The target is UPF0102 protein MAMT_02202 from Verrucomicrobiota, or possibly one domain of it: MSLVSLLFGRPWRKNCELGRWGEREAARFLRRKGYRVLLRNVRIGGGEIDLVCRDASVLVFVEVKTRSSTEYGEPAEAVDAEKRARLVRAAYAYLEELGREEVTYRFDIVEVLAEVQAKHRIRLLSNAFGPP

The starting binder is a nanobody: QVQLQESGGGLVQAGGSLRLSCAASGSVSSIYNMGWYRQAPGKEREQVAGIYTDGSTKYADSVKGRFTISRDNDTVYLQMNSLKPEDTAVYYCAAYKYEGGGQHKFRIYWGQGTQVTVSS

Here is the predicted structure of the unmutated complex.
């Protein structure tokens, strides 16, 4: 039985409750790492940013990936590429709207794996990819 | 650095047309997006149109269907048709530069602006 099942008492709905929990856990983790979480779930430029953060003077666009230990994977590279493109488009729209003439930025990925009978595991992939 | 030179502004009667041009020079090889902004007296600067390297475009609702943005390498154009008095503003060209590597940087470069005046 996964940690997800224990916490919620029902099978997960992948696109709602598990993802929302994972984003909260990612935000808590990043704050412990010294990030300042500025915004969550930003929809802009036809894309979506899970978290907008600041790590010292750097603006950080974060994608949160949440998985259950019982979840079967998809073909990761094609799906990741499309989501990555949408994140980059949203980030660029955000930067253009911010109106600051110069901004140092990066993209991070936070992976949250929910495990049964134990603490979930969180992995930060800092500067996980660059612009296209 | 990047320098932007705008042209094509002027005085036109309502219902008329104007075509704005903006040529980028200098370190232009890493310009990703270009666009047009406008600022009317007493108002904040607003984006009018944008164009990306993949050819996709974006327009403000107030100009959609009347204005067309296009791009030829490092020159961006704004065709303005069916002009209204409320289109009166200084129009600014913008270029967005996204630099990768170890430290990612975003920069905005602005033109000097060109006046568009639409008389009723």
């Amino acid at each position: 039985m996964s940690l997800v099942s224990l916490l919620f008492g029902r099978p997960w709905r992948k696109n709602c409750e598990l993802g929302r929990w994972g984003e909260r856990e990612a935000a808590r983790f990043l704050r412990r790492k010294g990030y300042r979480v500025l915004l969550r779930n930003v929809r802009i430029g036809g894309g979506e940013i899970d978290l907008v953060c600041r790590d010292a003077s750097v603006l950080v666009f974060v994608e949160v990936k949440t998985r259950s230990s019982t979840e079967y994977g998809e073909p990761a590279e094609a799906v990741d590429a499309e989501k990555r493109a949408r994140l980059v488009r949203a980030a660029y729209a955000y930067l253009e709207e911010l109106g600051r003439e110069e901004v140092t930025y990066r993209f991070d990925i936070v992976e949250v794996l929910a495990e049964v009978q134990a603490k979930h595991r969180i992995r930060l992939l800092s500067n996980a990819f660059g612009p296209p | 650095q990047v320098q932007l030179q705008e042209s094509g502004g002027g005085l036109v009667q309502a219902g008329g047309s104007l075509r704005l041009s903006c040529a980028a020079s200098g370190s232009v090889s890493s310009i990703y997006n270009m666009g047009w902004y406008r600022q009317a007296p007493g108002k904040e600067r607003e984006q009018v149109a944008g164009i990306y390297t993949d050819g996709s475009t974006k327009y403000a609702d107030s100009v959609k269907g009347r204005f067309t943005i296009s791009r030829d390498n490092d020159t961006v154009y704004l065709q303005m048709n069916s002009l209204k008095p409320e289109d009166t503003a200084v129009y600014y060209c913008a270029a967005y530069k996204y630099e990768g590597g170890g430290q990612h940087k975003f920069r905005i470069y602005w033109g000097q602006g060109t006046q568009v005046t639409v008389s009723s």

The site on the target spans a helix carrying Tyr92, Leu95 and Glu96, a loop at 99–101, the strand that follows, and Pro131. The binder's CDR3 runs along that strand, pairing backbone to backbone, while CDR1 meets the helix. Numbering is sequential along each chain, with no antibody scheme. All structures here are modelled, and every effect on binding is judged from the predicted interface rather than measured.

## Arginine 107 to lysine

The binder's Arg107 lies against target Glu102 and forms a salt bridge with it. Changing it to lysine leaves predicted affinity about the same, so arginine stays. Lysine keeps the packing without the salt bridge, which suggests that this ion pair is dispensable.

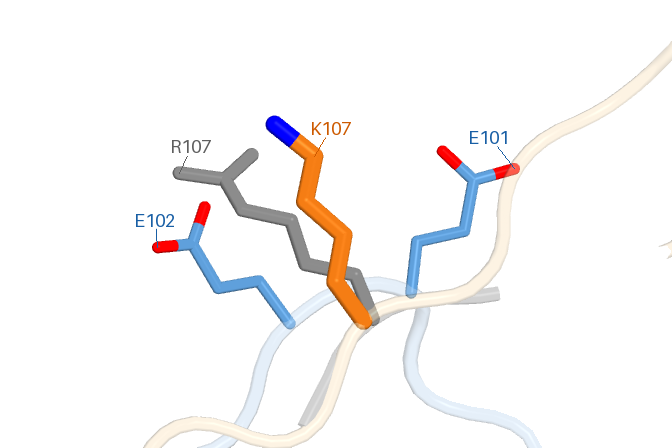
Arginine 107 to lysine beside target Glu101 and Glu102, with the old side chain gray, the new one orange and target residues blue. In every panel, a dashed line is a polar contact in that particular model; the text counts only contacts that most of the models share.

## Tyrosine 52 to phenylalanine

Tyr52, in CDR2, only grazes target Glu96. The phenylalanine mutant ranks about level with the working design and is not adopted. Its contact is just as faint, so the hydroxyl seems to contribute little in this pose.

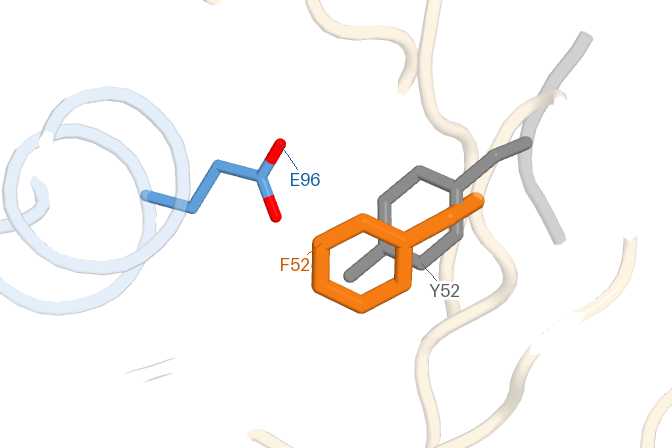
Tyrosine 52 to phenylalanine near target Glu96.

## Phenylalanine 106 to tyrosine

The binder's Phe106 sits against target Leu95, Glu96, Val103 and Tyr105, and its backbone hydrogen-bonds to Val103. Tyrosine here is expected to hurt. The mutant cannot be placed reliably on the target, perhaps because this largely greasy spot has no room or partner for a hydroxyl.

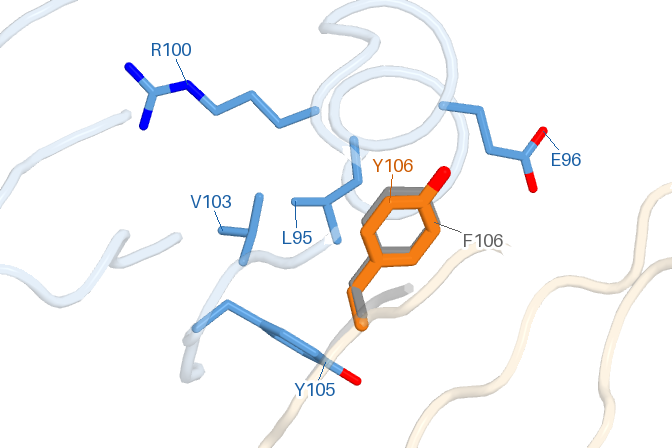
Phenylalanine 106 to tyrosine among target Leu95, Glu96, Val103 and Tyr105.

## Tyrosine 32 to phenylalanine

In CDR1, Tyr32 rests on target Tyr92. Substituting phenylalanine makes no real difference to the ranking, and tyrosine is retained. The new ring has no consistent target contact, so this packing appears to matter little here.

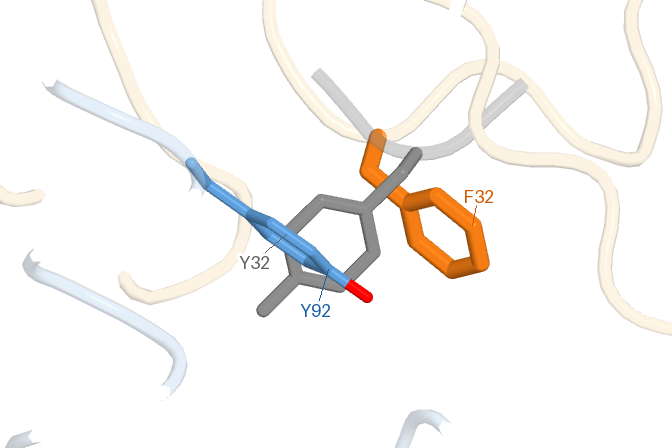
Tyrosine 32 to phenylalanine near target Tyr92.

## Histidine 104 to aspartate

The binder's His104 pairs with the backbone of target Tyr105 and touches Tyr105, Arg106, Gly130 and Pro131. With aspartate, predicted affinity is far lower. No dependable pose emerges. A short, charged side chain is probably costly to bury against a tyrosine ring and a proline.

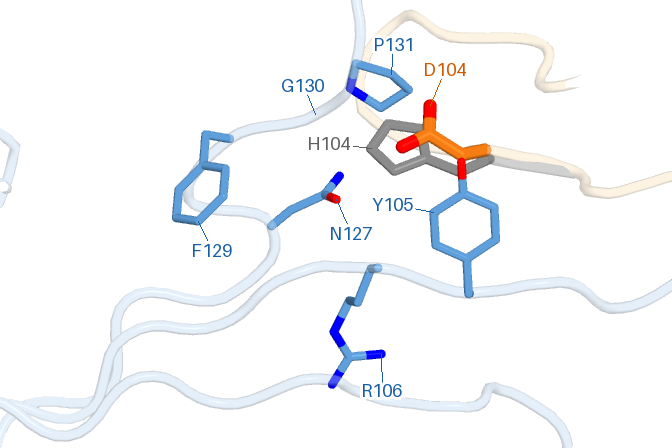
Histidine 104 to aspartate near target Tyr105, Arg106, Gly130 and Pro131.

## Histidine 104 to leucine

The same histidine, lying between target Tyr105 and Pro131, now becomes leucine. This mutant ranks higher and becomes the working design. Leu104 keeps the backbone bond and nestles against target Tyr105, Phe107 and Pro131, although the binder's Lys105 loses its salt bridge to Glu102. Together with the aspartate result, this points to a hydrophobic patch that prefers a nonpolar partner.

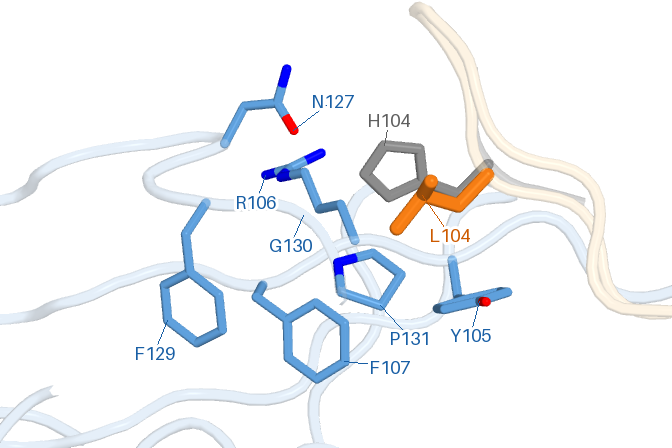
Histidine 104 to leucine near target Tyr105, Phe107 and Pro131.

## Arginine 107 to threonine

Arg107, with its packing and salt bridge at target Glu102, is changed to threonine. The substitution is expected to reduce affinity sharply. Threonine hardly reaches Glu101 or Glu102, and the return of the binder's Lys105 salt bridge does not compensate. Since lysine was tolerated, length, positive charge or both probably matter here.

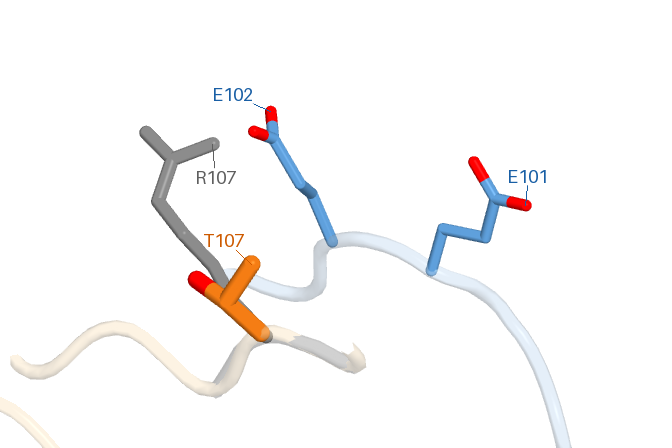
Arginine 107 to threonine beside target Glu101 and Glu102.

## Phenylalanine 106 to isoleucine

Isoleucine replaces the binder's Phe106, the ring lodged between the target's helix and strand at Leu95, Glu96, Val103 and Tyr105. The mutant ranks far lower. Its pose is uncertain, but a smaller, branched side chain plausibly cannot fill the space of a flat ring.

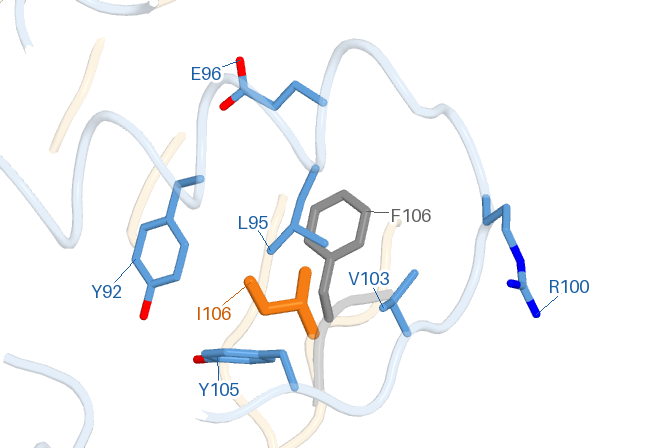
Phenylalanine 106 to isoleucine among target Tyr92, Leu95, Glu96, Val103 and Tyr105.

## Tyrosine 98 to aspartate

Tyr98, in CDR3, leans on target Tyr92 and hydrogen-bonds to its backbone and to Glu96. Aspartate in its place lowers predicted affinity. Asp98 touches and hydrogen-bonds to target Tyr92 and Tyr105, while Glu96 gains hydrogen bonds from the binder's Tyr32 and Tyr52 and a salt bridge from Lys58. These gains do not explain the drop, though a negative charge near Glu96 might.

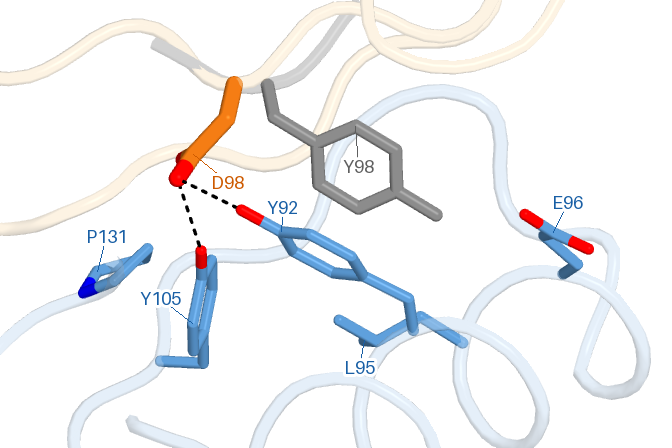
Tyrosine 98 to aspartate near target Tyr92, Glu96 and Tyr105.

## Glutamine 103 to tyrosine

The binder's Gln103, which rests against target Thr104, becomes tyrosine. This is expected to hurt badly. The ring keeps Thr104 and reaches target Val58, and the binder's Tyr98 picks up Tyr105. Nothing in these contacts accounts for the loss.

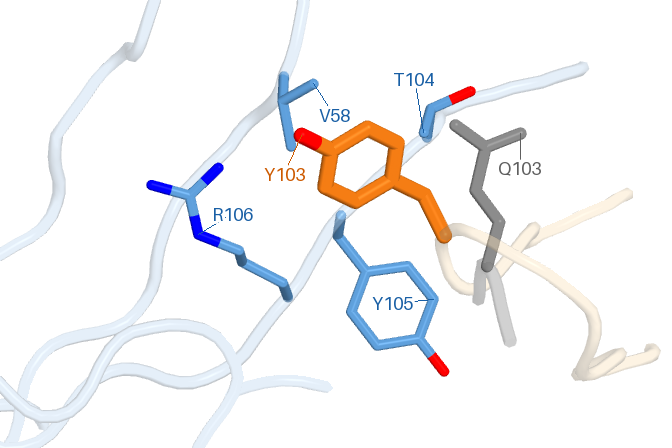
Glutamine 103 to tyrosine near target Val58 and Thr104.

## Asparagine 33 to glutamine

Asn33 in CDR1 hydrogen-bonds to target Glu96. Lengthening it to glutamine gives a mutant that ranks lower. The bond survives and the binder's Lys58 gains a salt bridge to Glu96, but Tyr98 loses its hydrogen bonds and Phe106 comes off Glu96. The extra length may disturb how these neighbours meet the helix.

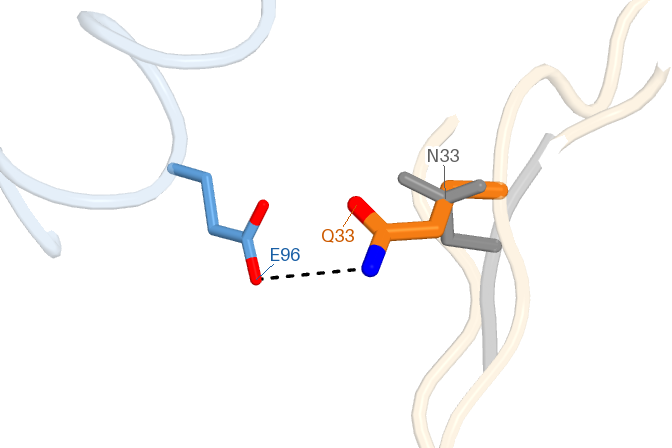
Asparagine 33 to glutamine beside target Glu96.

## Tyrosine 98 to phenylalanine

This substitution removes the hydroxyl from the binder's Tyr98, which hydrogen-bonds to target Glu96 and the Tyr92 backbone. Predicted affinity is essentially unchanged, and the working design stands. Phe98 lies against target Tyr92, Leu95 and Tyr105. Elsewhere in the binder, Tyr52 bonds to Glu96, Lys105 regains its salt bridge and Phe106 leaves Glu96. The tyrosine's hydrogen bonds therefore look replaceable.

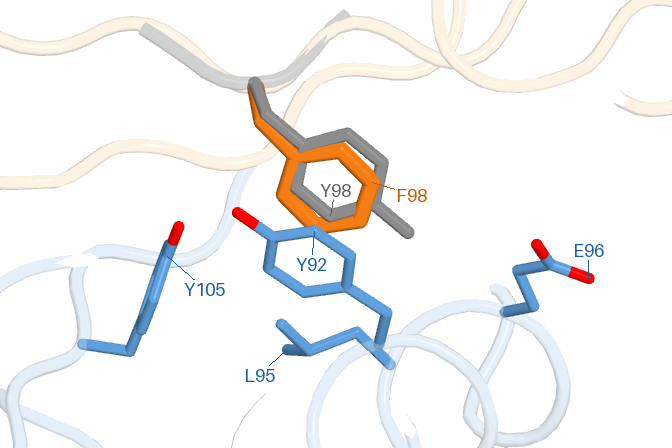
Tyrosine 98 to phenylalanine near target Tyr92, Leu95, Glu96 and Tyr105.

## Tyrosine 98 to proline

Next, proline replaces Tyr98 and its contacts with target Tyr92 and Glu96. The substitution is expected to enhance affinity and is carried forward alongside Leu104. Pro98 touches only Tyr92. The binder's Tyr52 now packs against Glu96 and hydrogen-bonds to it, Lys105 leans on Glu102, and Phe106 gives up packing with Glu96 and Val103.

The Tyr52 bond also appeared with aspartate and phenylalanine, so it cannot be the whole explanation. Proline may stiffen CDR3 in a suitable shape.

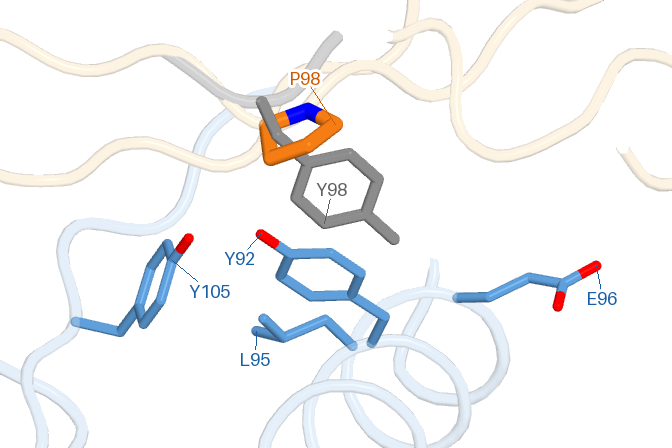
Tyrosine 98 to proline near target Tyr92 and Glu96.

## Phenylalanine 106 to leucine

The binder's Phe106 now contacts target Tyr92, Leu95 and Tyr105, still with its backbone bond to Val103. Swapping it for leucine is expected to reduce affinity greatly. The prediction settles on no trustworthy pose, suggesting that hydrophobicity is insufficient without the ring's size and shape.

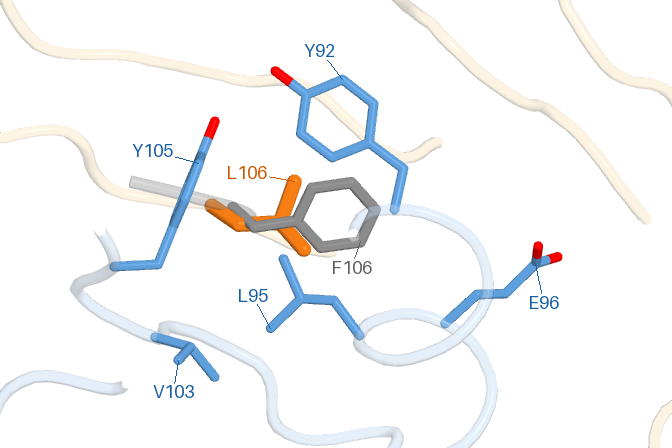
Phenylalanine 106 to leucine among target Tyr92, Leu95, Val103 and Tyr105.

## Phenylalanine 106 to isoleucine, with Pro98

Isoleucine is tried again, now that the binder's Phe106 sits against target Tyr92, Leu95 and Tyr105. Predicted affinity is much lower, and again there is no reliable pose. The preference for phenylalanine seems to outlast the rearrangement around it.

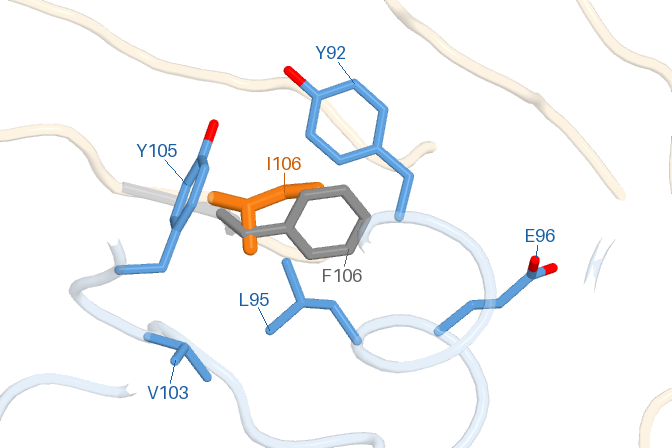
Phenylalanine 106 to isoleucine near target Tyr92, Leu95, Val103 and Tyr105.

## Isoleucine 108 to valine

The binder's Ile108 touches the target loop at Gly99, Arg100 and Glu101, and pairs with the Glu101 backbone. Trimming it to valine is expected to help, and this mutant becomes the working design. Val108 keeps the backbone bond and packs only against Glu101. The smaller side chain may fit the turn more easily, though the contacts alone do not show why.

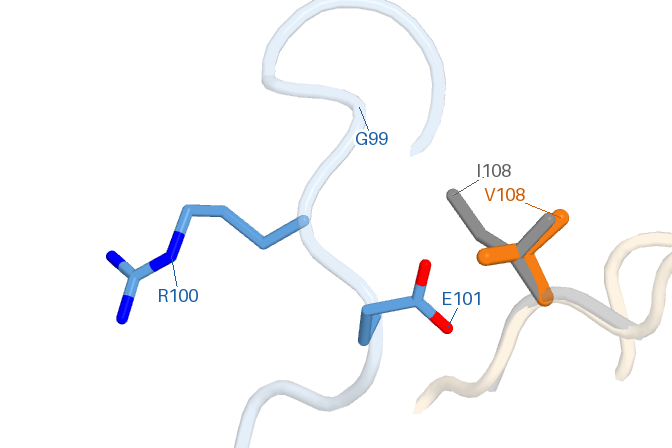
Isoleucine 108 to valine beside target Gly99, Arg100 and Glu101.

## Proline 98 to tyrosine

The binder's Pro98, resting on target Tyr92, is returned to tyrosine with Val108 in place. The mutant ranks far lower, so proline stays. Tyr98 recovers its hydrogen bonds and Phe106 its packing with Glu96 and Val103, but the binder's Tyr32 and Tyr52 lose their hold on Glu96. Proline may help both by shaping the loop and by leaving room for those tyrosines.

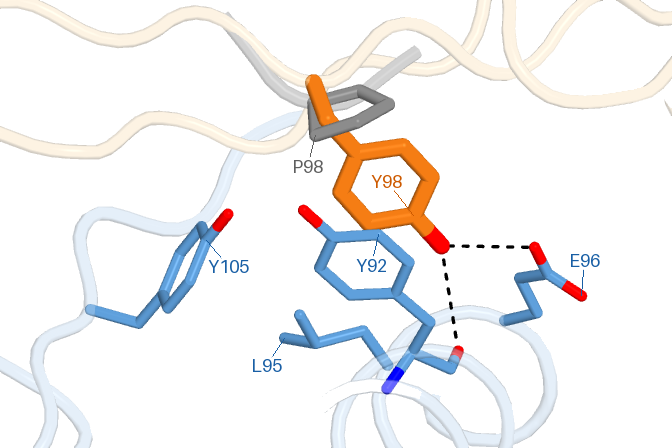
Proline 98 to tyrosine near target Tyr92 and Glu96.

## What the predictions favor

The best design combines tyrosine 98 to proline, histidine 104 to leucine and isoleucine 108 to valine. It ranks far higher than the start, with a confidently predicted interface: QVQLQESGGGLVQAGGSLRLSCAASGSVSSIYNMGWYRQAPGKEREQVAGIYTDGSTKYADSVKGRFTISRDNDTVYLQMNSLKPEDTAVYYCAAYKPEGGGQLKFRVYWGQGTQVTVSS

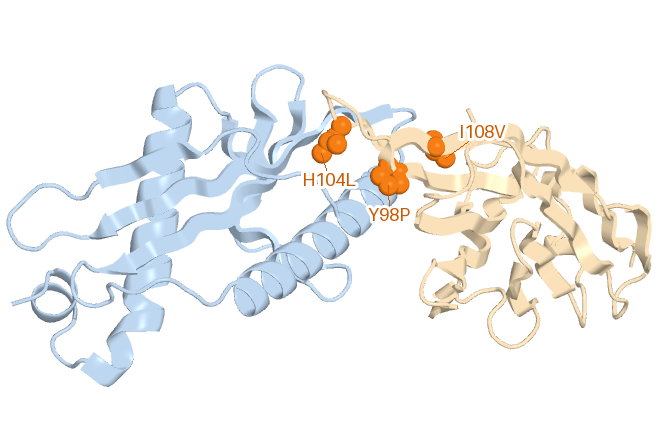
The final complex, with the target pale blue, the binder pale orange and side chains that differ from the start as orange spheres.

The predictions favor a CDR3 whose positions 104, 106 and 108 pair with the backbone of target Tyr105, Val103 and Glu101. Binder position 106 wants phenylalanine against target Tyr92, Leu95 and Tyr105. Position 104 prefers nonpolar leucine on the Tyr105, Phe107 and Pro131 patch, 107 a long, positive side chain along Glu102, and 108 a compact valine. At the helix, the favored arrangement has proline at binder position 98, with Tyr32, Asn33, Tyr52 and Tyr96 gathered around target Glu96.

The predictions disfavor aspartate at binder positions 98 and 104, tyrosine or branched aliphatic side chains at 106, threonine at 107, tyrosine at 103 and glutamine at 33. Extra contacts alone are a poor guide on this surface, where side chains that touch less can rank higher.